# A nanobody interface on a MarR family transcriptional regulator

The target was a MarR family transcriptional regulator from a Paracoccaceae bacterium, with the sequence: MTEYNLSNFLPYQVSALAGKLSRELEKRYNLDHHLTVPEWRVLFHLSQSGIIKMNKLLIKVDLHKSRVSRACKRLENSGLINRENNPADKRETFLSLTGEGKKLMSELKPIAVQYNEKLIQLLGSEGPAFTKGLKVLLESEEP

The starting binder was a 113-residue nanobody (VHH), with the sequence: DVQLQASGGGSVQAGGSLRLSCVASQNLDSFLSFGWYRQVPGSQRERVALIFFRRIEYAGSVEGRFTISRDNAKNSIYLQMNNLKPEDSAVYYCRAYSRKPYWGQGTQVTVSS

Here is the predicted structure of the unmutated complex.
Amino acid sequence: MTEYNLSNFLPYQVSALAGKLSRELEKRYNLDHHLTVPEWRVLFHLSQSGIIKMNKLLIKVDLHKSRVSRACKRLENSGLINRENNPADKRETFLSLTGEGKKLMSELKPIAVQYNEKLIQLLGSEGPAFTKGLKVLLESEEP
Amino acid sequence: DVQLQASGGGSVQAGGSLRLSCVASQNLDSFLSFGWYRQVPGSQRERVALIFFRRIEYAGSVEGRFTISRDNAKNSIYLQMNNLKPEDSAVYYCRAYSRKPYWGQGTQVTVSS
Repeated sequence: MTEYNLSNFLPYQVSALAGKLSRELEKRYNLDHHLTVPEWRVLFHLSQSGIIKMNKLLIKVDLHKSRVSRACKRLENSGLINRENNPADKRETFLSLTGEGKKLMSELKPIAVQYNEKLIQLLGSEGPAFTKGLKVLLESEEP
Repeated sequence: DVQLQASGGGSVQAGGSLRLSCVASQNLDSFLSFGWYRQVPGSQRERVALIFFRRIEYAGSVEGRFTISRDNAKNSIYLQMNNLKPEDSAVYYCRAYSRKPYWGQGTQVTVSS
């Protein structure tokens, strides 16, 4: 086939794969842990980063600002994260896990590890090349 | 080994009330969430109420009529069911979750018109 095919177009393929993986993770976290994908991503980043500014979290989660903001509000209302203003600049907000948020993360981490191991197993001998390719694109300033 | 004992079911007329109880064999703080589910023969269990940390959720069909609560001192979860309707008739199960789900044995609720 000499014409461009959207099914072989990397941005489309990556977007479709991301959607598929997100739905699989949502099933695992929603049924037993009552979390949406945005909520899980917020918790995951806070678990790794400790205290983080809201603006930096928005970049790291890489979801629409409104979805991330709503997830943070729900998590705060659930007692899973803390929100604190910068005393020097009250418009600047810091986020961190509560003790209960850390307890929840201790149960979520094995789920993430197991799913990632399943994906690596599915990739088989192609896994190292796939992971390297992802890293190249993710670390590019303007891919 | 976690055990959940559900009780409080029975027969009532429409408009009546019942209070279901679920006693856990462990301190309630050892769990991440609690819920009440119901099942009519031939259907899947449906969640009617949830406690997840400070988050409390209800199915739309029971919101405003049912209230889930917990009493840590008694290791108990409750479902207060008010203004009962015939469509609320089902077997009700309590659920607790930590690493895996644990289920009570169920208690029958029958609402007659």

The site comprised target loop residues N30 to L35, G79 and L80, together with helical residues including Y29, E39, R74, S78 and several between E100 and I111. Numbering runs sequentially along each chain and follows no antibody scheme. All structures and binding effects described here are a prediction model's presumably reasonable estimates, and none was measured. Each candidate was made from, and compared with, the best design so far, termed the template.

## The CDR2 loop

The first candidate carried F52Y in CDR2, where the phenylalanine lay against target H33, H34, L35, L80 and L104. Following this mutation, the complex was predicted to show severely impaired binding. The model could not place the binder reliably. Tyrosine adds only a hydroxyl, but burying that polar group among leucines was probably costly.

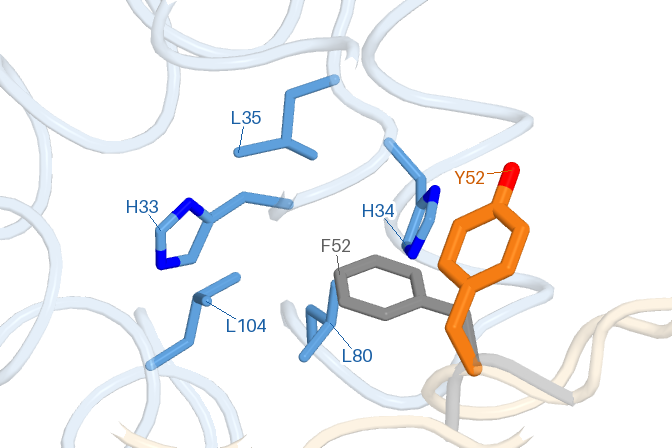
F52Y is laid onto the template's pose beside target H33, H34, L35, L80 and L104, with the old side chain gray, the new one orange and target residues blue. Each close-up shows one of several predicted models, with close polar atoms joined by dashes; the description keeps to bonds found in a majority of the models.

R55Y replaced an arginine that formed a salt bridge with target E39 and hydrogen bonds to S78 and the backbone of H34. This candidate was expected to bind much more loosely, and no dependable pose emerged. A neutral, rigid tyrosine presumably could neither pair with the glutamate nor reproduce the arginine's spread of hydrogen bonds.

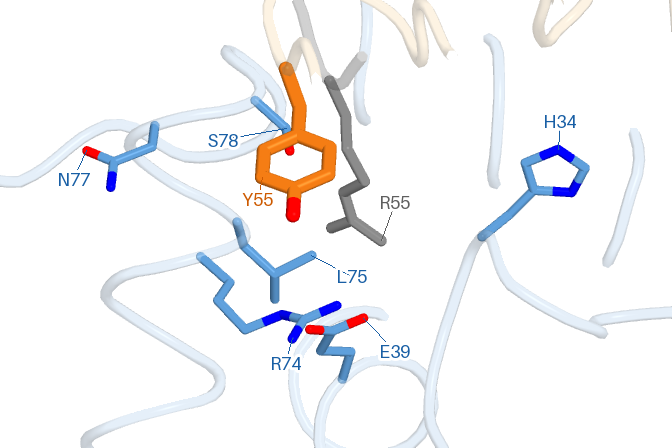
R55Y is shown with target H34, E39, R74, L75, N77 and S78.

R54L altered a residue that rested on target S78 and G79 and shared a backbone-to-backbone hydrogen bond with S78. Predicted binding strength was higher than for the template, and this candidate took its place. Leucine kept the bond and the packing on S78, though not the contact with G79, suggesting that the arginine's charge was dispensable. Elsewhere, target D32 exchanged binder R95 and Y97 for the framework residues Y37 and R47, and binder F52 left target H33. The local contacts did not by themselves explain the gain.

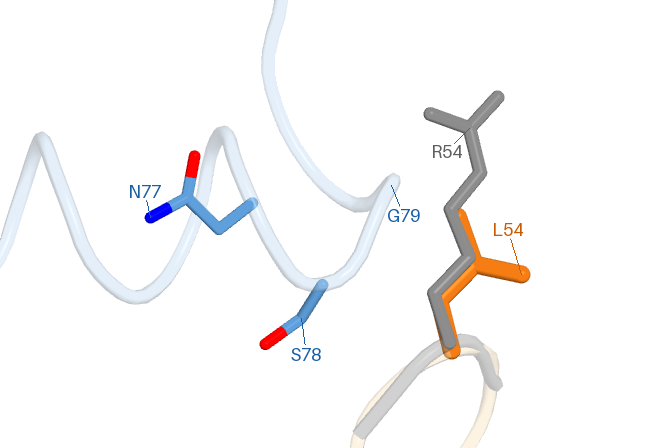
R54L is shown with target N77, S78 and G79.

F53K put lysine in place of a ring that sat against target L80, E100 and L104. The modelled complex showed greatly weakened binding, with no reliable pose. Although lysine might have paired with E100, a broad nonpolar surface against the leucines apparently mattered more.

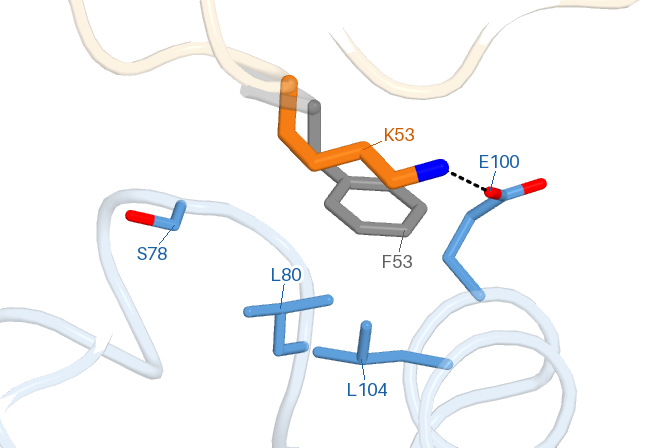
F53K is shown with target S78, L80, E100 and L104.

F53V substituted a small hydrophobic residue for the same ring. The candidate was predicted to hold the target far more loosely, and its placement was likewise uncertain. Read alongside the lysine result, this implied that hydrophobicity was insufficient without the ring's reach or flat shape.

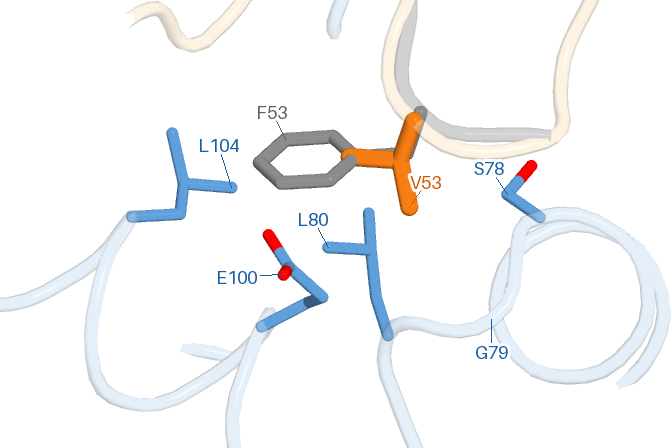
F53V is shown with target S78, G79, L80, E100 and L104.

## CDR3 and the neighbouring loops

The next candidate combined I56L and R99G. Binder I56 in CDR2 had no persistent target contact, whereas R99 in CDR3 lay against target E107 and hydrogen-bonded to it through its own backbone. Computed binding strength was lower than for the template. L56 made no steady contact either, and G99 kept the backbone bond but lost the packing. Target D32 returned to binder R95 and Y97, losing its hydrogen bonds with Y37 and R47. Removal of the arginine was a plausible cause, although this pair alone could not establish it.

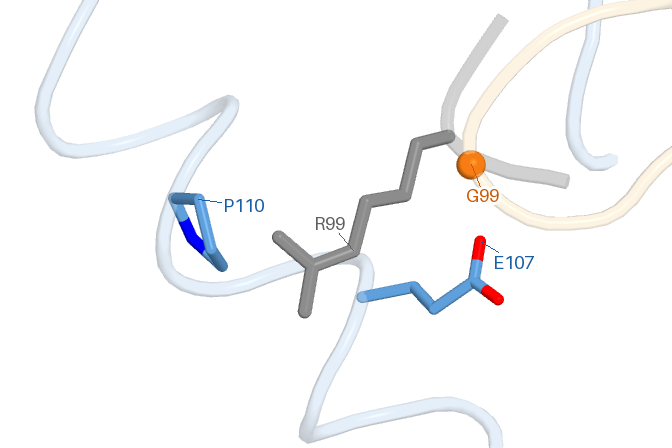
R99G is shown with target E107 and P110.

F53N was paired with R95H, changing the ring on target L80, E100 and L104 and a CDR3 arginine that hydrogen-bonded to the backbone of target N30. With these mutations, predicted binding was sharply impaired and the pose was unresolved. A small polar asparagine seemed ill suited to the leucines, in keeping with the earlier results at position 53, but the shorter histidine could also have contributed.

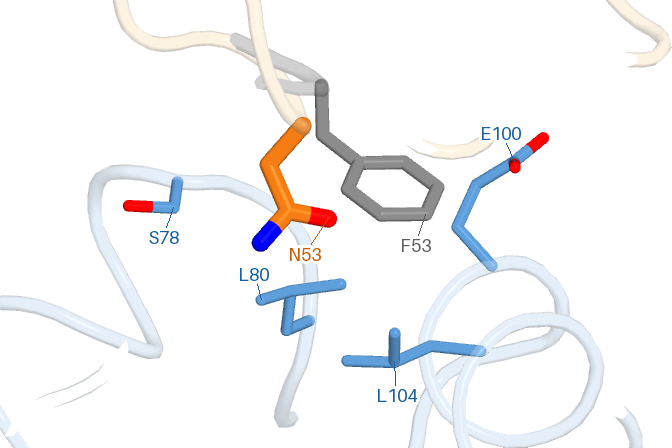
F53N is laid onto the template's pose beside target S78, L80, E100 and L104.

R55Y was then tested on the template containing L54. Here the arginine retained its bonds to target H34, E39 and S78, but also lay near the like charge of target R74. The candidate was expected to bind far less tightly, and could not be positioned with confidence. Any relief of repulsion was apparently outweighed by the loss of the arginine's polar bonds.

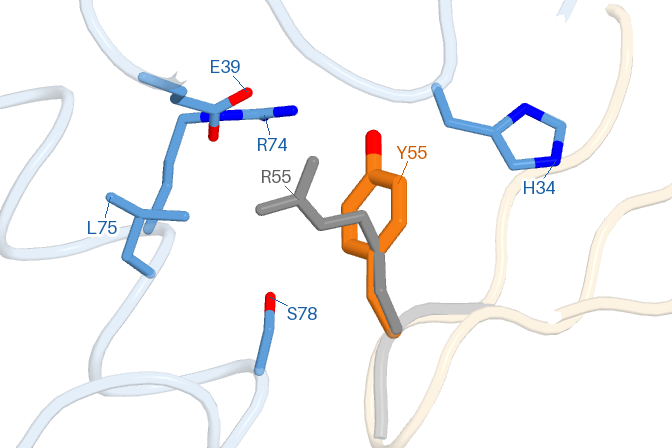
R55Y is laid onto the template's pose beside target H34, E39, R74, L75 and S78.

D29I and S33H were introduced together in CDR1, where the backbone of binder D29 hydrogen-bonded to target K103 and binder S33 bonded to target H34. Modelled binding strength fell far below the template's, and no trustworthy pose was found. Histidine may have crowded the serine's small space, or isoleucine may have reshaped the loop; the two effects could not be separated.

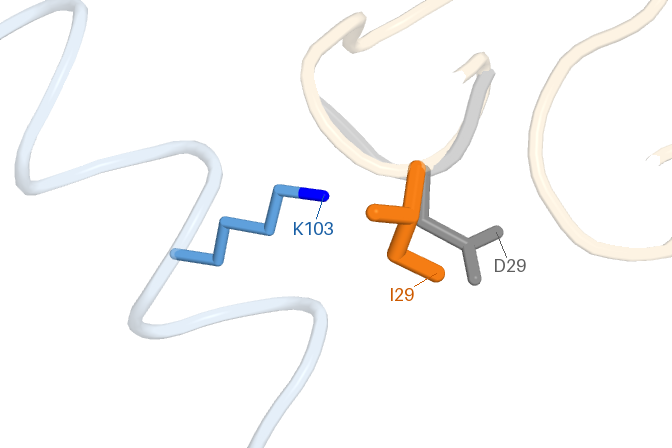
D29I is laid onto the template's pose beside target K103.

E57V replaced the CDR2 glutamate that formed a salt bridge with target R74. After this change, the complex was predicted to show heavily impaired binding and lacked a well-defined arrangement. Valine cannot form that bridge, and its introduction may also have left target R74 and binder R55 close together without a compensating negative charge.

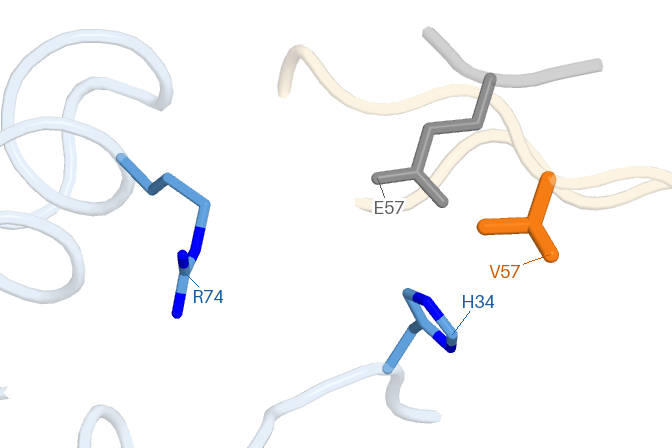
E57V is shown with target H34 and R74.

R99G was next made alone, removing the side chain that lay along target E107. This candidate was computed to bind much more weakly. The backbone bond to E107 survived, but the packing disappeared, as did the hydrogen bonds from binder S33 to target H34 and from binder Y37 and R47 to target D32, which again turned to R95 and Y97. The arginine therefore seemed to steady the wider interface, perhaps also because glycine loosens a loop. The contacts did not reveal why the predicted loss had been milder alongside I56L.

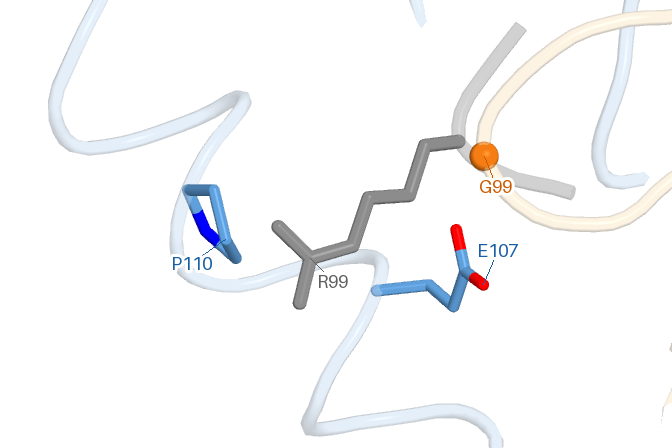
R99G is shown with target E107 and P110.

R55Y was also combined with R95L, replacing both the arginine paired with target E39 and the one bonded to the backbone of target N30. Predicted binding strength was far lower than for the template, and the binder had no settled position. Since R55Y alone had behaved similarly, little could be inferred about the leucine.

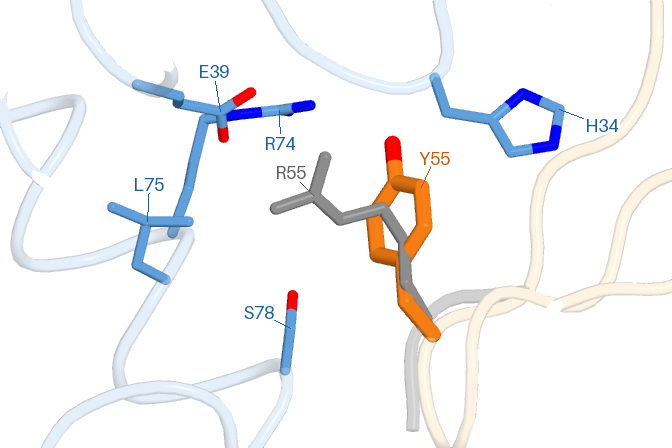
R55Y is laid onto the template's pose beside target H34, E39, R74, L75 and S78.

## The flanks of the central loop contacts

L54F placed an aromatic ring where leucine rested on target S78 and bonded to it through the backbone. Following this mutation, modelled binding was severely impaired, without a credible pose. Both arginine and leucine had been accommodated, so the rigid bulk of phenylalanine may have disturbed the close approach of the two backbones.

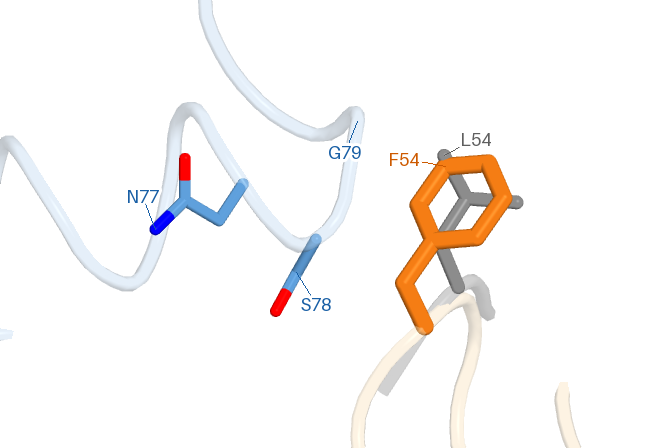
L54F is shown with target N77, S78 and G79.

L50Y enlarged a CDR2 residue that lay against target H34. The candidate was predicted to bind much more loosely. Tyrosine still touched H34, but the salt bridge with target D32 passed from binder R47 to R95, while binder R95 and Y97 lost their hydrogen bonds to the backbones of target N30 and Y29, respectively. The larger ring probably shifted the binder against this target loop.

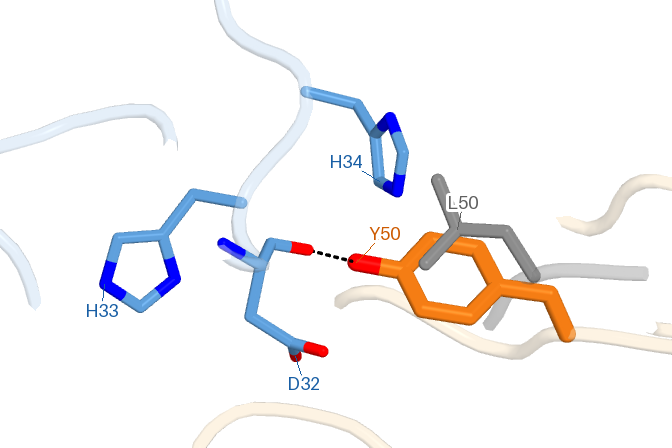
L50Y is shown with target D32, H33 and H34.

L32H and Y97F were made together. Binder L32 contacted target K103, L104 and E107, while binder Y97 lay on target Y29 and L31 and hydrogen-bonded to the Y29 backbone. Expected binding strength was much lower than for the template. Histidine gained a hydrogen bond to E107 but left K103, and phenylalanine, lacking the hydroxyl, rested on N30 and L31 without the bond to Y29. The backbone bonds from binder D29 to target K103 and binder R99 to target E107 also vanished, as did F52's contact with target L104. The new bond apparently did not offset these losses, which could not be assigned to either mutation.

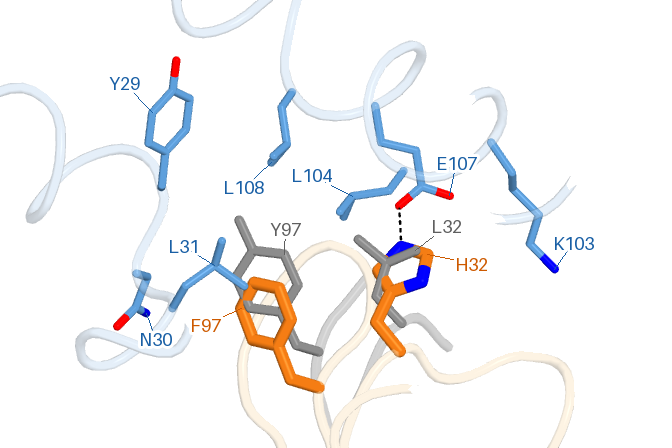
Y97F and L32H are shown with target Y29, N30, L31, K103, L104, E107 and L108.

L32F and F52M changed the leucine on target K103, L104 and E107 and the ring then touching target H34, L35 and L104. The complex was computed to show greatly impaired binding, and its geometry was uncertain. Added bulk at position 32, loss of the flat ring at position 52, or both may have spoiled the fit around L104.

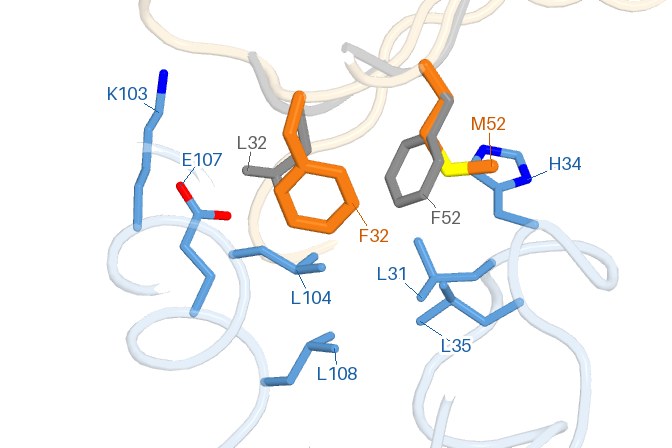
L32F and F52M are laid onto the template's pose beside target L31, H34, L35, K103, L104, E107 and L108.

L32I was combined with L54K, altering the leucine on target K103, L104 and E107 and the leucine on target S78. This candidate was predicted to bind more tightly and became the template. Isoleucine touched K103 and E107 but no longer L104, and lysine preserved the packing and backbone bond with S78. The backbone of binder F31 gained a hydrogen bond to target K103, and binder F52 regained contact with target L80. A slight reseating of CDR1 and CDR2 may have been responsible, but neither mutation was tested alone.

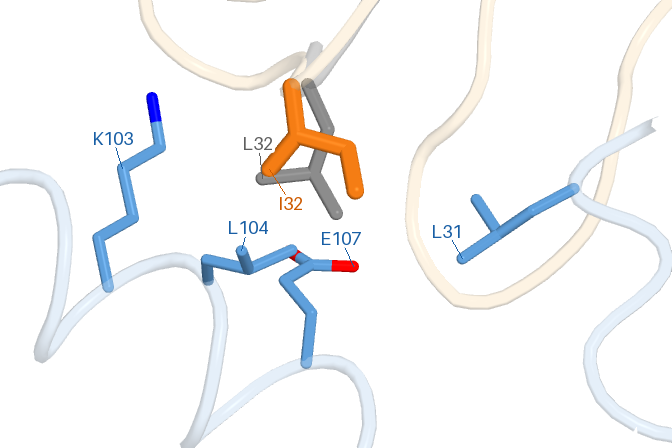
L32I is shown with target L31, K103, L104 and E107.

R95K shortened the CDR3 side chain that hydrogen-bonded to the backbone of target N30. Modelled binding strength was lower than for the template, which was retained. Lysine only grazed target N30 and D32. Because the charge was conserved, the arginine's reach and hydrogen-bonding geometry seemed to be what counted.

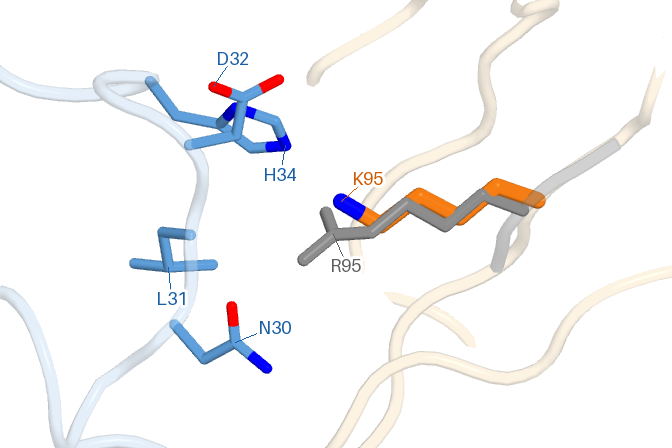
R95K is shown with target N30, L31, D32 and H34.

## The interface as a whole

The best design differed from the start by L32I and R54K, the latter reached by way of leucine. Its predicted binding was far better than the starting design's, although the interface was modelled with only moderate confidence.

Its sequence was: DVQLQASGGGSVQAGGSLRLSCVASQNLDSFISFGWYRQVPGSQRERVALIFFKRIEYAGSVEGRFTISRDNAKNSIYLQMNNLKPEDSAVYYCRAYSRKPYWGQGTQVTVSS

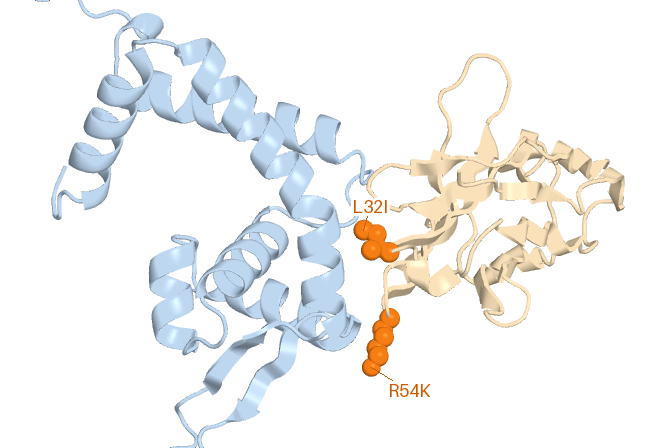
The final complex is shown with the target pale blue, the binder pale orange and the side chains that differ from the start as orange spheres.

The predictions favored an interface centred on CDR2. Binder F52 and F53 covered the hydrophobic patch formed by target L35, L80 and L104, and a hydroxyl at position 52 or a small or charged residue at position 53 was disfavored. Beside them, binder R55 and E57 supplied complementary charges for target E39 and R74. Position 54 bonded to target S78 through its backbone and accepted arginine, leucine or lysine, with phenylalanine best avoided. Against target H34, leucine at position 50 was preferred to the bulkier tyrosine.

Around this centre, the predictions favored arginine over lysine at position 95, reaching the backbone of target N30, and arginine over glycine at position 99, lying along target E107. The best design also engaged target D32 through framework Y37 and R47. An aliphatic residue at position 32 and retention of binder D29, S33 and Y97 were supported more tentatively, since those positions were changed only in combination. Overall, the modelled target favored a binder that kept its phenylalanine rings and charge pairs and avoided new aromatic bulk beside them.